Mutating a nanobody against a Mesorhizobium DUF4279 protein

The target is a DUF4279 domain-containing protein from an unclassified Mesorhizobium.

Target sequence: MISLSIVDFDADPEGVTAILSLEPTRIVRKGDPMRNGSPRKKNGWSLDGPRQRLRSGAEHENAVNYLIEQMRGREEAFARLRQEVRPKQITIYGGFYQPYHGQCGIWLEPSAMRVLADCGVGWSLDLFVEDEAHQHGNEV

Starting nanobody, numbered sequentially rather than by an antibody scheme: QVQLQESGGGLVQPGGSLRLSCAASGTSSLEDYSGWYRQAPGKERELVASIFPLDLEFYAESVEGRFTISRDNVKNTLYLQMNSLKPEDTAMYYCRDNVGGSWGQGTQVTVSS

Co-folded model of the target and the binder:
Amino acid sequence: MISLSIVDFDADPEGVTAILSLEPTRIVRKGDPMRNGSPRKKNGWSLDGPRQRLRSGAEHENAVNYLIEQMRGREEAFARLRQEVRPKQITIYGGFYQPYHGQCGIWLEPSAMRVLADCGVGWSLDLFVEDEAHQHGNEV
Amino acid sequence: QVQLQESGGGLVQPGGSLRLSCAASGTSSLEDYSGWYRQAPGKERELVASIFPLDLEFYAESVEGRFTISRDNVKNTLYLQMNSLKPEDTAMYYCRDNVGGSWGQGTQVTVSS
Repeated sequence: MISLSIVDFDADPEGVTAILSLEPTRIVRKGDPMRNGSPRKKNGWSLDGPRQRLRSGAEHENAVNYLIEQMRGREEAFARLRQEVRPKQITIYGGFYQPYHGQCGIWLEPSAMRVLADCGVGWSLDLFVEDEAHQHGNEV
Repeated sequence: QVQLQESGGGLVQPGGSLRLSCAASGTSSLEDYSGWYRQAPGKERELVASIFPLDLEFYAESVEGRFTISRDNVKNTLYLQMNSLKPEDTAMYYCRDNVGGSWGQGTQVTVSS
């Protein structure tokens, strides 16, 4: 799964929703408890992509493009967000599972890359390259 | 510059549990984007778990359902709760600040009967 995340701002997270006209899938508020009870230091707003494990370049491309299509046409709204809310980070994050013996690549159309740039949104990807032995367990 | 120190490794029986800690000093990116890696003898270092902003968590398939990544903002500490440990979990475990690229020194986990 991947997520568009807007992090580290003082405004009420509902203000992000109002500016973007996008409903988030998750909001966190400064001071709210984390899983271990520790308080959050930062406000956060995120829109999650499709709920699936991404195991191919095509699946990742589809998930990224889904989020980009939510951003397309909102470039001026993202500019207002950066000016008025001033979050420290606006980024698409996610994990990607590369098969041990597979080859994979990721492709974004130039117009999709332009949407990311015009919205001022970064893209970060964690690669999980699984060892066949760890995936399949013991042979003996 | 962030300095990282792992702790909580040790010897444990199969099916046992350990909790690893990674204390960060200085300006910490552990709140934003960090992870746990491991390296078994003769193997390459592998990503075990990562945590993104708003606690979006990812796990290697070999540990999913058994390991939990978390963090404590008061202590500036990243955790890895490891349950149902197996001999194949034996490795040196490292935390990483993925924003700054800093590594800890590692803590050894050994699972044997």

All structures and binding effects described here were predicted by computer, not measured.

1. Against the target, the S50A/F52Y mutant was predicted to perform on par with the starting design, which remained the reference. In the binder's CDR2, Ser50 had hydrogen-bonded to target Asp126, and alanine gave up that bond. Tyr52 kept the phenylalanine's packing against target Tyr93, Gly94 and Asp126 and added its own bond to Asp126, so one hydroxyl may have replaced the other.

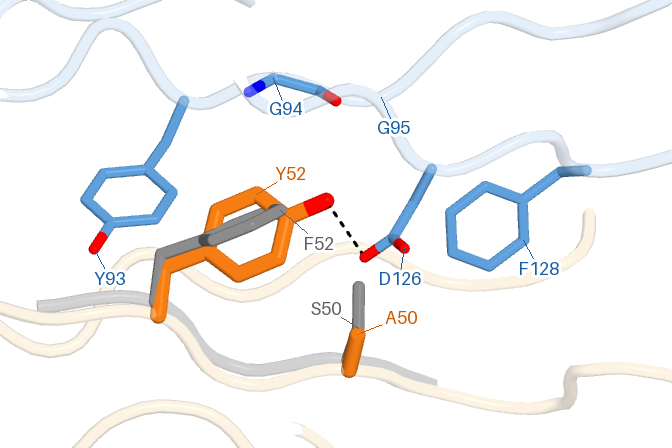
S50A/F52Y beside target Tyr93, Gly94 and Asp126, with old side chains in gray, new ones in orange and target residues in blue. In every panel, a dashed line is a polar contact in that particular model; the discussion ignores those that don't recur across predictions.

2. In simulations of the complex, the D32G mutant was predicted to bind less favorably than the reference. Asp32, in CDR1, had formed a salt bridge with target Lys42, and the mutant could not be placed reliably on the target. Glycine removes the charge and loosens the backbone, and either effect could have been responsible.

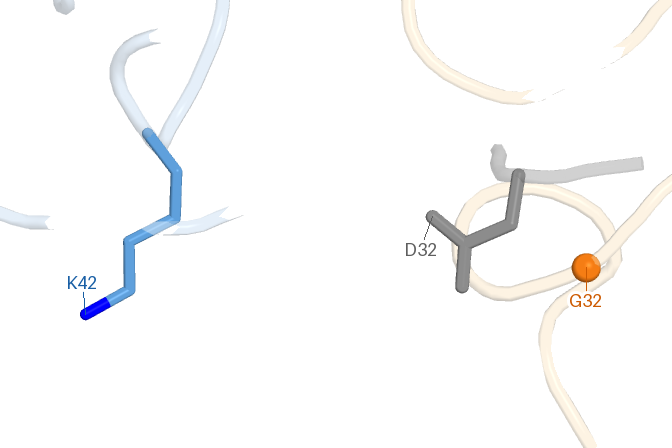
D32G beside target Lys42.

3. Relative to the reference, F52L/D55Q was predicted to bind far worse. No dependable complex emerged, so only the original CDR2 contacts offered clues. Leucine lacks the ring that had rested on target Tyr93, and neutral glutamine cannot reproduce the salt bridge from Asp55 to target Arg40. The two effects could not be separated.

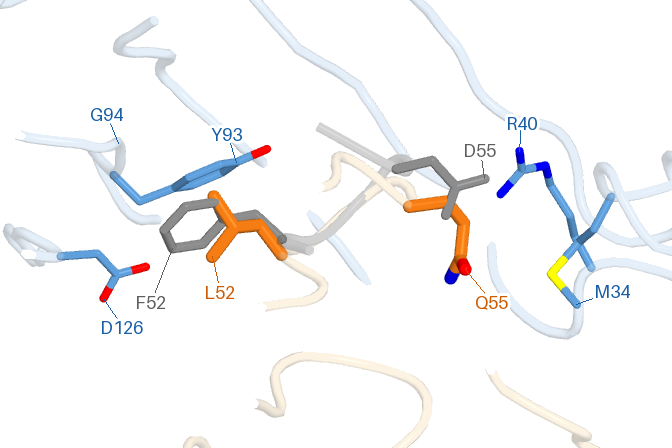
F52L/D55Q among target Arg40, Tyr93, Gly94 and Asp126.

4. Given S50N/L54R, the binder was expected to bind much more weakly, and its position on the target became uncertain. Leu54, in CDR2, had nestled against target Val28, Gly44, Trp45 and Ser46, with a backbone hydrogen bond to Arg26. A long, positive side chain may have fitted poorly so near that arginine, although Asn50 could also have disturbed the bond to target Asp126.

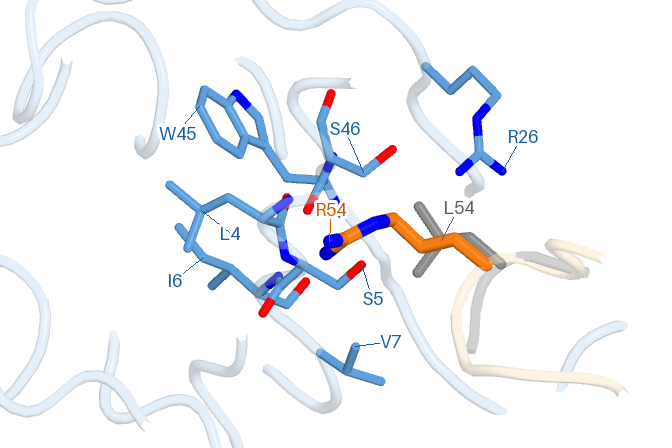
L54R, overlaid on the reference's pose, near target Val7, Arg26, Trp45 and Ser46.

5. In the computational screen, Y33F/F52Y was predicted to leave binding essentially unchanged, and the reference stayed. Tyr33, in CDR1, had packed against target Tyr93 and Asp126 and hydrogen-bonded to the latter, whereas phenylalanine kept only the packing on Asp126. Tyr52 added bonds to Asp126 and the target's Gly94 backbone, again suggesting that a hydroxyl could be relocated.

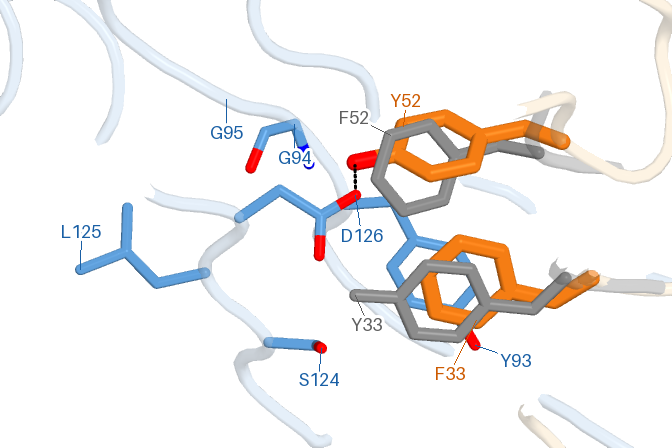
Y33F/F52Y near target Tyr93, Gly94 and Asp126.

6. The predicted effect of L54E/E57H was to reduce binding. The model did not settle on a convincing arrangement. Glu54 put a charge where leucine had packed against target Val28 and Trp45, while His57, also in CDR2, removed the acid that had paired with target Arg35. Either change might have been costly.

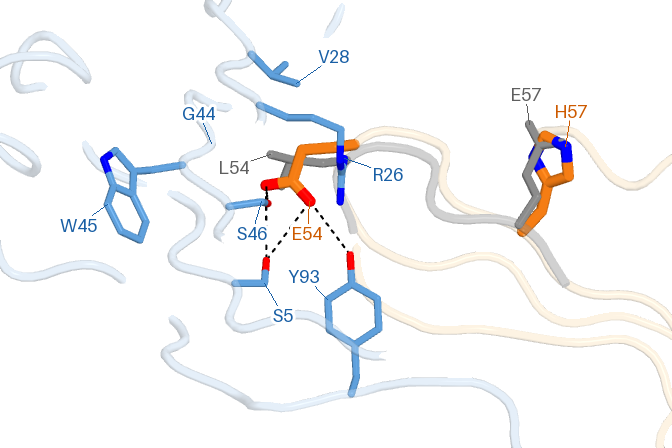
L54E/E57H near target Arg26, Val28, Gly44 and Trp45.

7. Against the target, the D55K/L56Y mutant was predicted to perform far worse than the reference. Its binding geometry was unresolved. Lysine reversed the charge facing target Arg40, plausibly turning attraction into repulsion. Tyrosine also added bulk where Leu56, in CDR2, had leaned on target Met1.

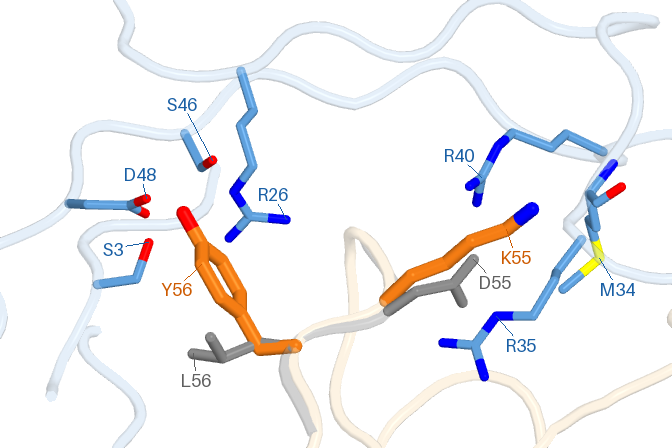
D55K/L56Y, overlaid on the reference's pose, near target Arg26, Met34, Arg35 and Arg40.

8. In simulations, the S50L/D55F mutant was computed to bind much less favorably than the reference. Both mutations replaced polar side chains with larger hydrophobic ones, unable to make the hydrogen bond to target Asp126 or the salt bridge to target Arg40. Without a trustworthy model of the complex, crowding and lost polar contacts both remained possible causes.

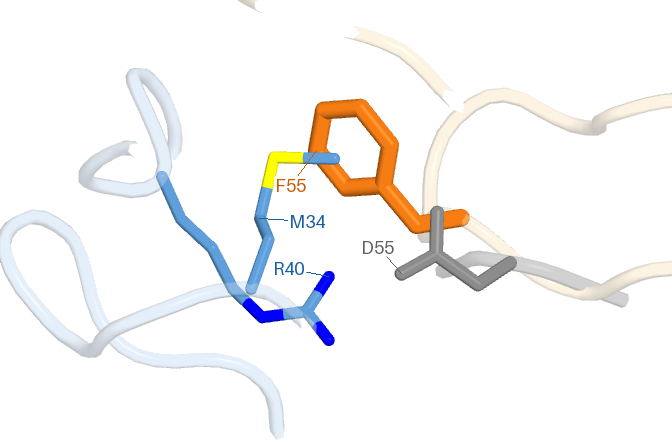
D55F beside target Met34 and Arg40.

9. Relative to the reference, L54Q/D55E was predicted to bind far worse, with no well-defined placement. Glutamate kept the negative charge that had faced target Arg40, so that charge alone was not enough. Its extra length may have misplaced the acid, or polar Gln54 may have been a poor substitute for leucine against target Val28 and Trp45.

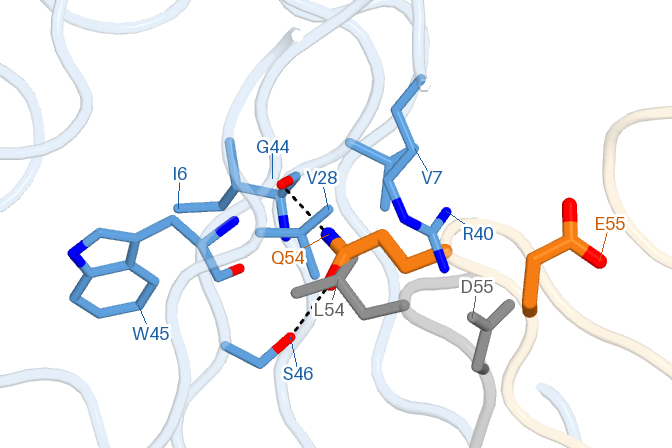
L54Q/D55E near target Val28, Arg40, Gly44 and Trp45.

10. With F58L/Y59F, the binder was expected to bind better, and this mutant became the reference. In CDR2, Phe58 had touched target Met1, Gly94, Gly95 and Phe128, while the smaller leucine kept only Gly94 and Phe128. Position 59 retained its backbone hydrogen bond to target Tyr97, which needs no side-chain hydroxyl. Leucine may have fitted more comfortably, but the contacts did not explain the gain.

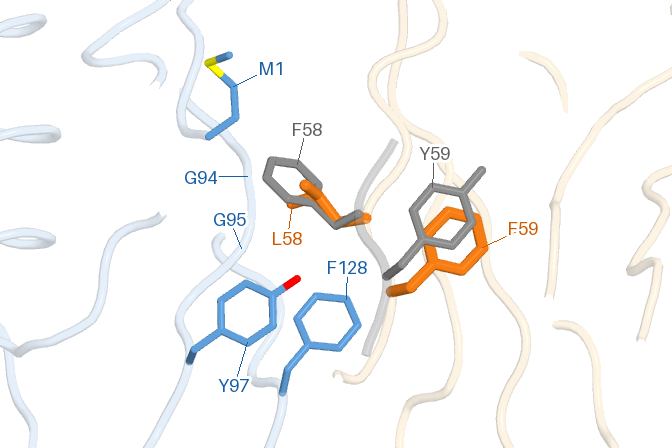
F58L/Y59F near target Met1, Gly94, Tyr97 and Phe128.

11. In the screen, F52G/F59Y was predicted to make little difference, and it was not kept. Gly52 only grazed target Tyr93, but binder Ser50 gained a hydrogen bond to that residue and binder Leu56 packed against it. Some contacts elsewhere disappeared, and position 59 held its backbone bond to target Tyr97. The ring at 52 appeared dispensable, perhaps because its neighbors could compensate.

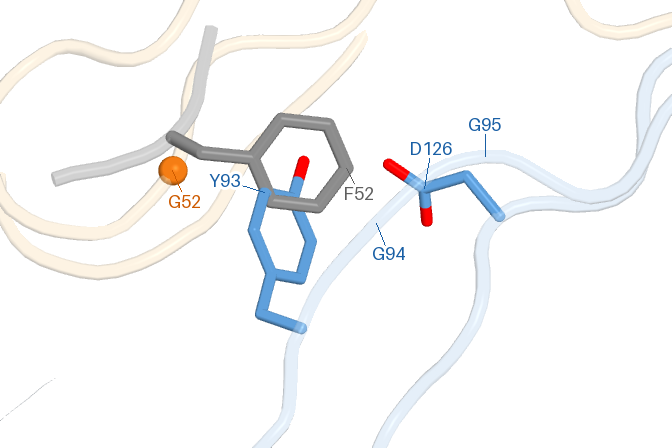
F52G beside target Tyr93, Gly94 and Asp126.

12. The predicted effect of Y33G/L54F was weaker binding. In the current reference, Tyr33 hydrogen-bonded to target Ser124 and Asp126, whereas glycine made no lasting contact. Phe54 preserved the leucine's contacts and also reached target Ser5 and Val7. The added packing may have failed to offset the loss at 33, or the ring may itself have been a strained fit.

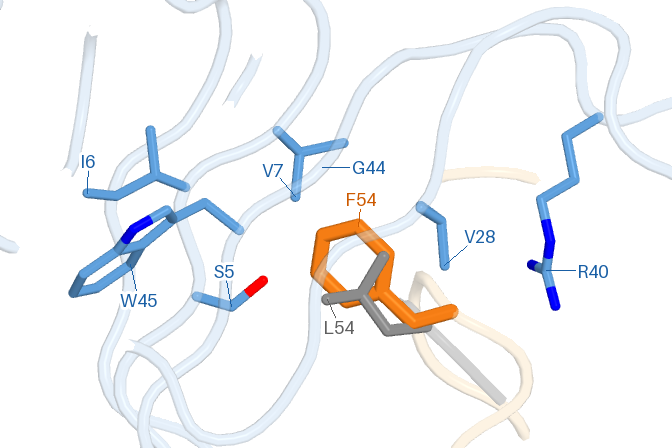
L54F among target Ser5, Val7, Val28 and Trp45.

13. Against the target, the L56E mutant was predicted to perform about as well as the reference, which stayed in place. Glutamate kept the leucine's contact with target Met1 and added salt bridges to target Arg26 and Arg51. New ion pairs need not help, and here the cost of pulling charged groups out of water may have canceled their attraction.

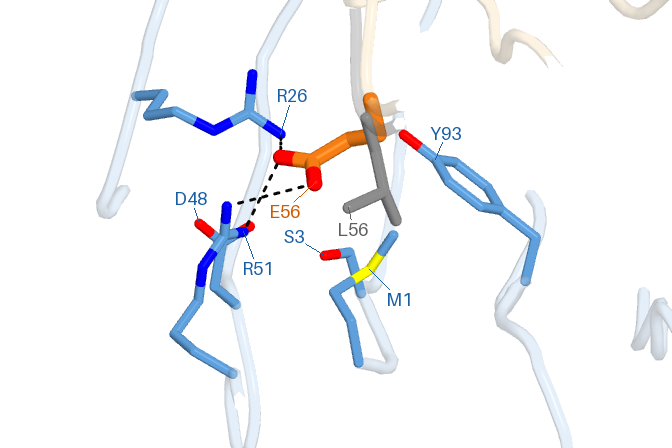
L56E near target Met1, Arg26 and Arg51.

14. In simulations, the Y33N/F52G mutant was predicted to bind more favorably, and it became the reference. Asn33 packed against target Tyr93 in place of the tyrosine's bonds to Ser124 and Asp126, while Gly52 gave up nearly all its packing. As in mutant 11, binder Ser50 and Leu56 engaged Tyr93, and binder Asp55 now also touched target Met34. Removing two rings may have let the loops settle around Tyr93, though neither mutation was tested alone.

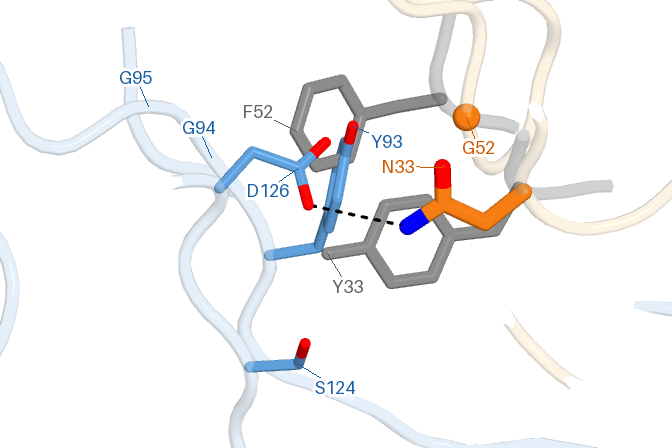
Y33N/F52G near target Tyr93, Ser124 and Asp126.

15. Relative to this reference, F59Y was predicted to bind better, and it was carried forward. The restored tyrosine made the same backbone bond to target Tyr97, so its own contacts did not explain the gain. Elsewhere, binder Glu31 and Asp32 paired with target Lys88, Asp32 having left Lys42. Binder Pro53 reached target Thr91, while Leu54 lost target Val28 and Ser46, suggesting a shift in how the nanobody sat.

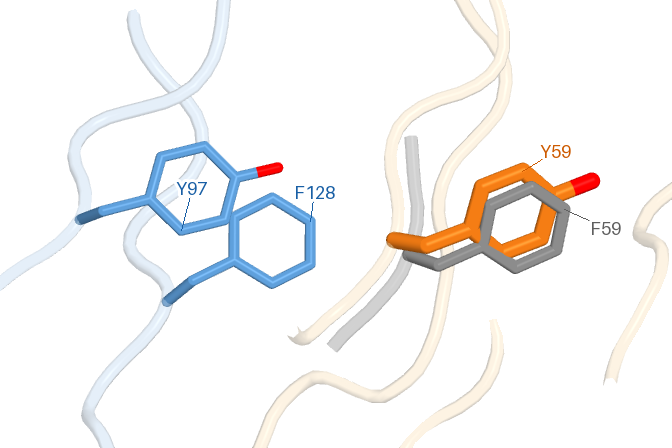
F59Y beside target Tyr97 and Phe128.

16. Given N33R, the binder was expected to bind much as before, so asparagine stayed. In the updated reference, Asn33 hydrogen-bonded to target Tyr93 and Asp126. Arginine still packed against Tyr93 but exchanged those bonds for a salt bridge to Asp126, while binder Asp32 lost its link to target Lys88. The gains and losses apparently balanced.

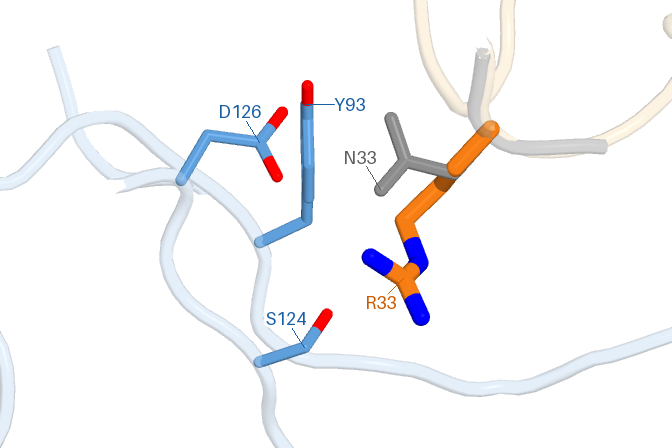
N33R near target Tyr93, Ser124 and Asp126.

17. In the screen, Y59M/N98K was predicted to weaken binding. Met59 kept the backbone bond to target Tyr97. In CDR3, Asn98 had only brushed target Asp126, and lysine formed a salt bridge with it. However, binder Asn33 lost its bond to Asp126, and the CDR1 acids left target Lys88, with Asp32 returning to Lys42. Competition for Asp126 or loss of the ring at 59 could have been responsible.

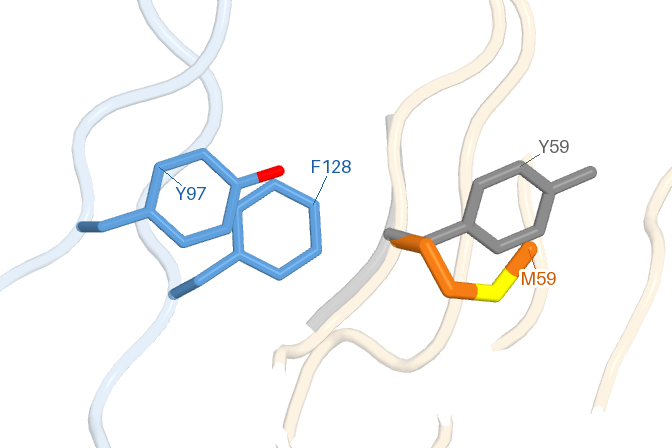
Y59M beside target Tyr97 and Phe128.

The best design overall was mutant 15, which differed from the start by Y33N/F52G/F58L. It had a confidently modeled interface and was predicted to bind far better than the starting nanobody.

Final sequence: QVQLQESGGGLVQPGGSLRLSCAASGTSSLEDNSGWYRQAPGKERELVASIGPLDLELYAESVEGRFTISRDNVKNTLYLQMNSLKPEDTAMYYCRDNVGGSWGQGTQVTVSS

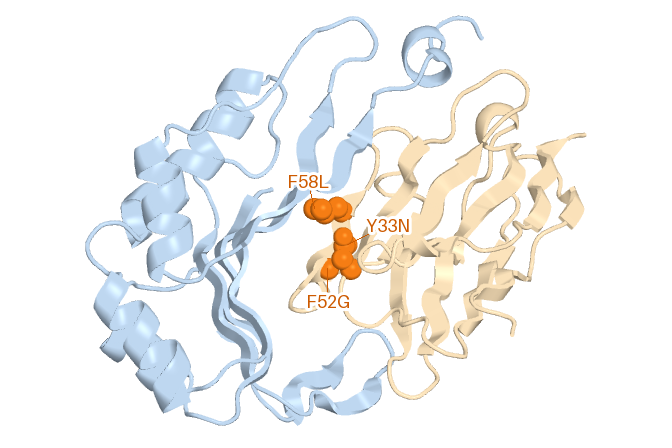
The whole final complex, with the target in pale blue, the binder in pale orange and side chains that differ from the start as orange spheres.

The predictions favored an interface carried mainly by CDR2, with help from CDR1 and the framework. Around target Tyr93 and Asp126, they favored compact residues: hydrogen-bonding Asn33 and Ser50, with glycine at 52. Binder Pro53, Leu56 and Leu58 packed against Tyr93, while Leu58 and framework Leu47 and Ala60 covered target Phe128. Tyrosine was preferred at 59 in the final context, although its bond to the target came from the backbone.

The target's basic residues were met by binder acids: Glu31 and Asp32 at Lys88, Asp55 at Arg40, Glu57 at Arg35, and framework Glu61 and Glu64 at Arg55 and Arg53. The predictions argued against glycine at 32 and for keeping Leu54 and Asp55, since every mutant that replaced either fared worse, though always alongside another mutation. Larger side chains at 50 likewise appeared only in poorer double mutants. Adding salt bridges from positions 33, 56 or 98 brought no predicted benefit in the mutants tried.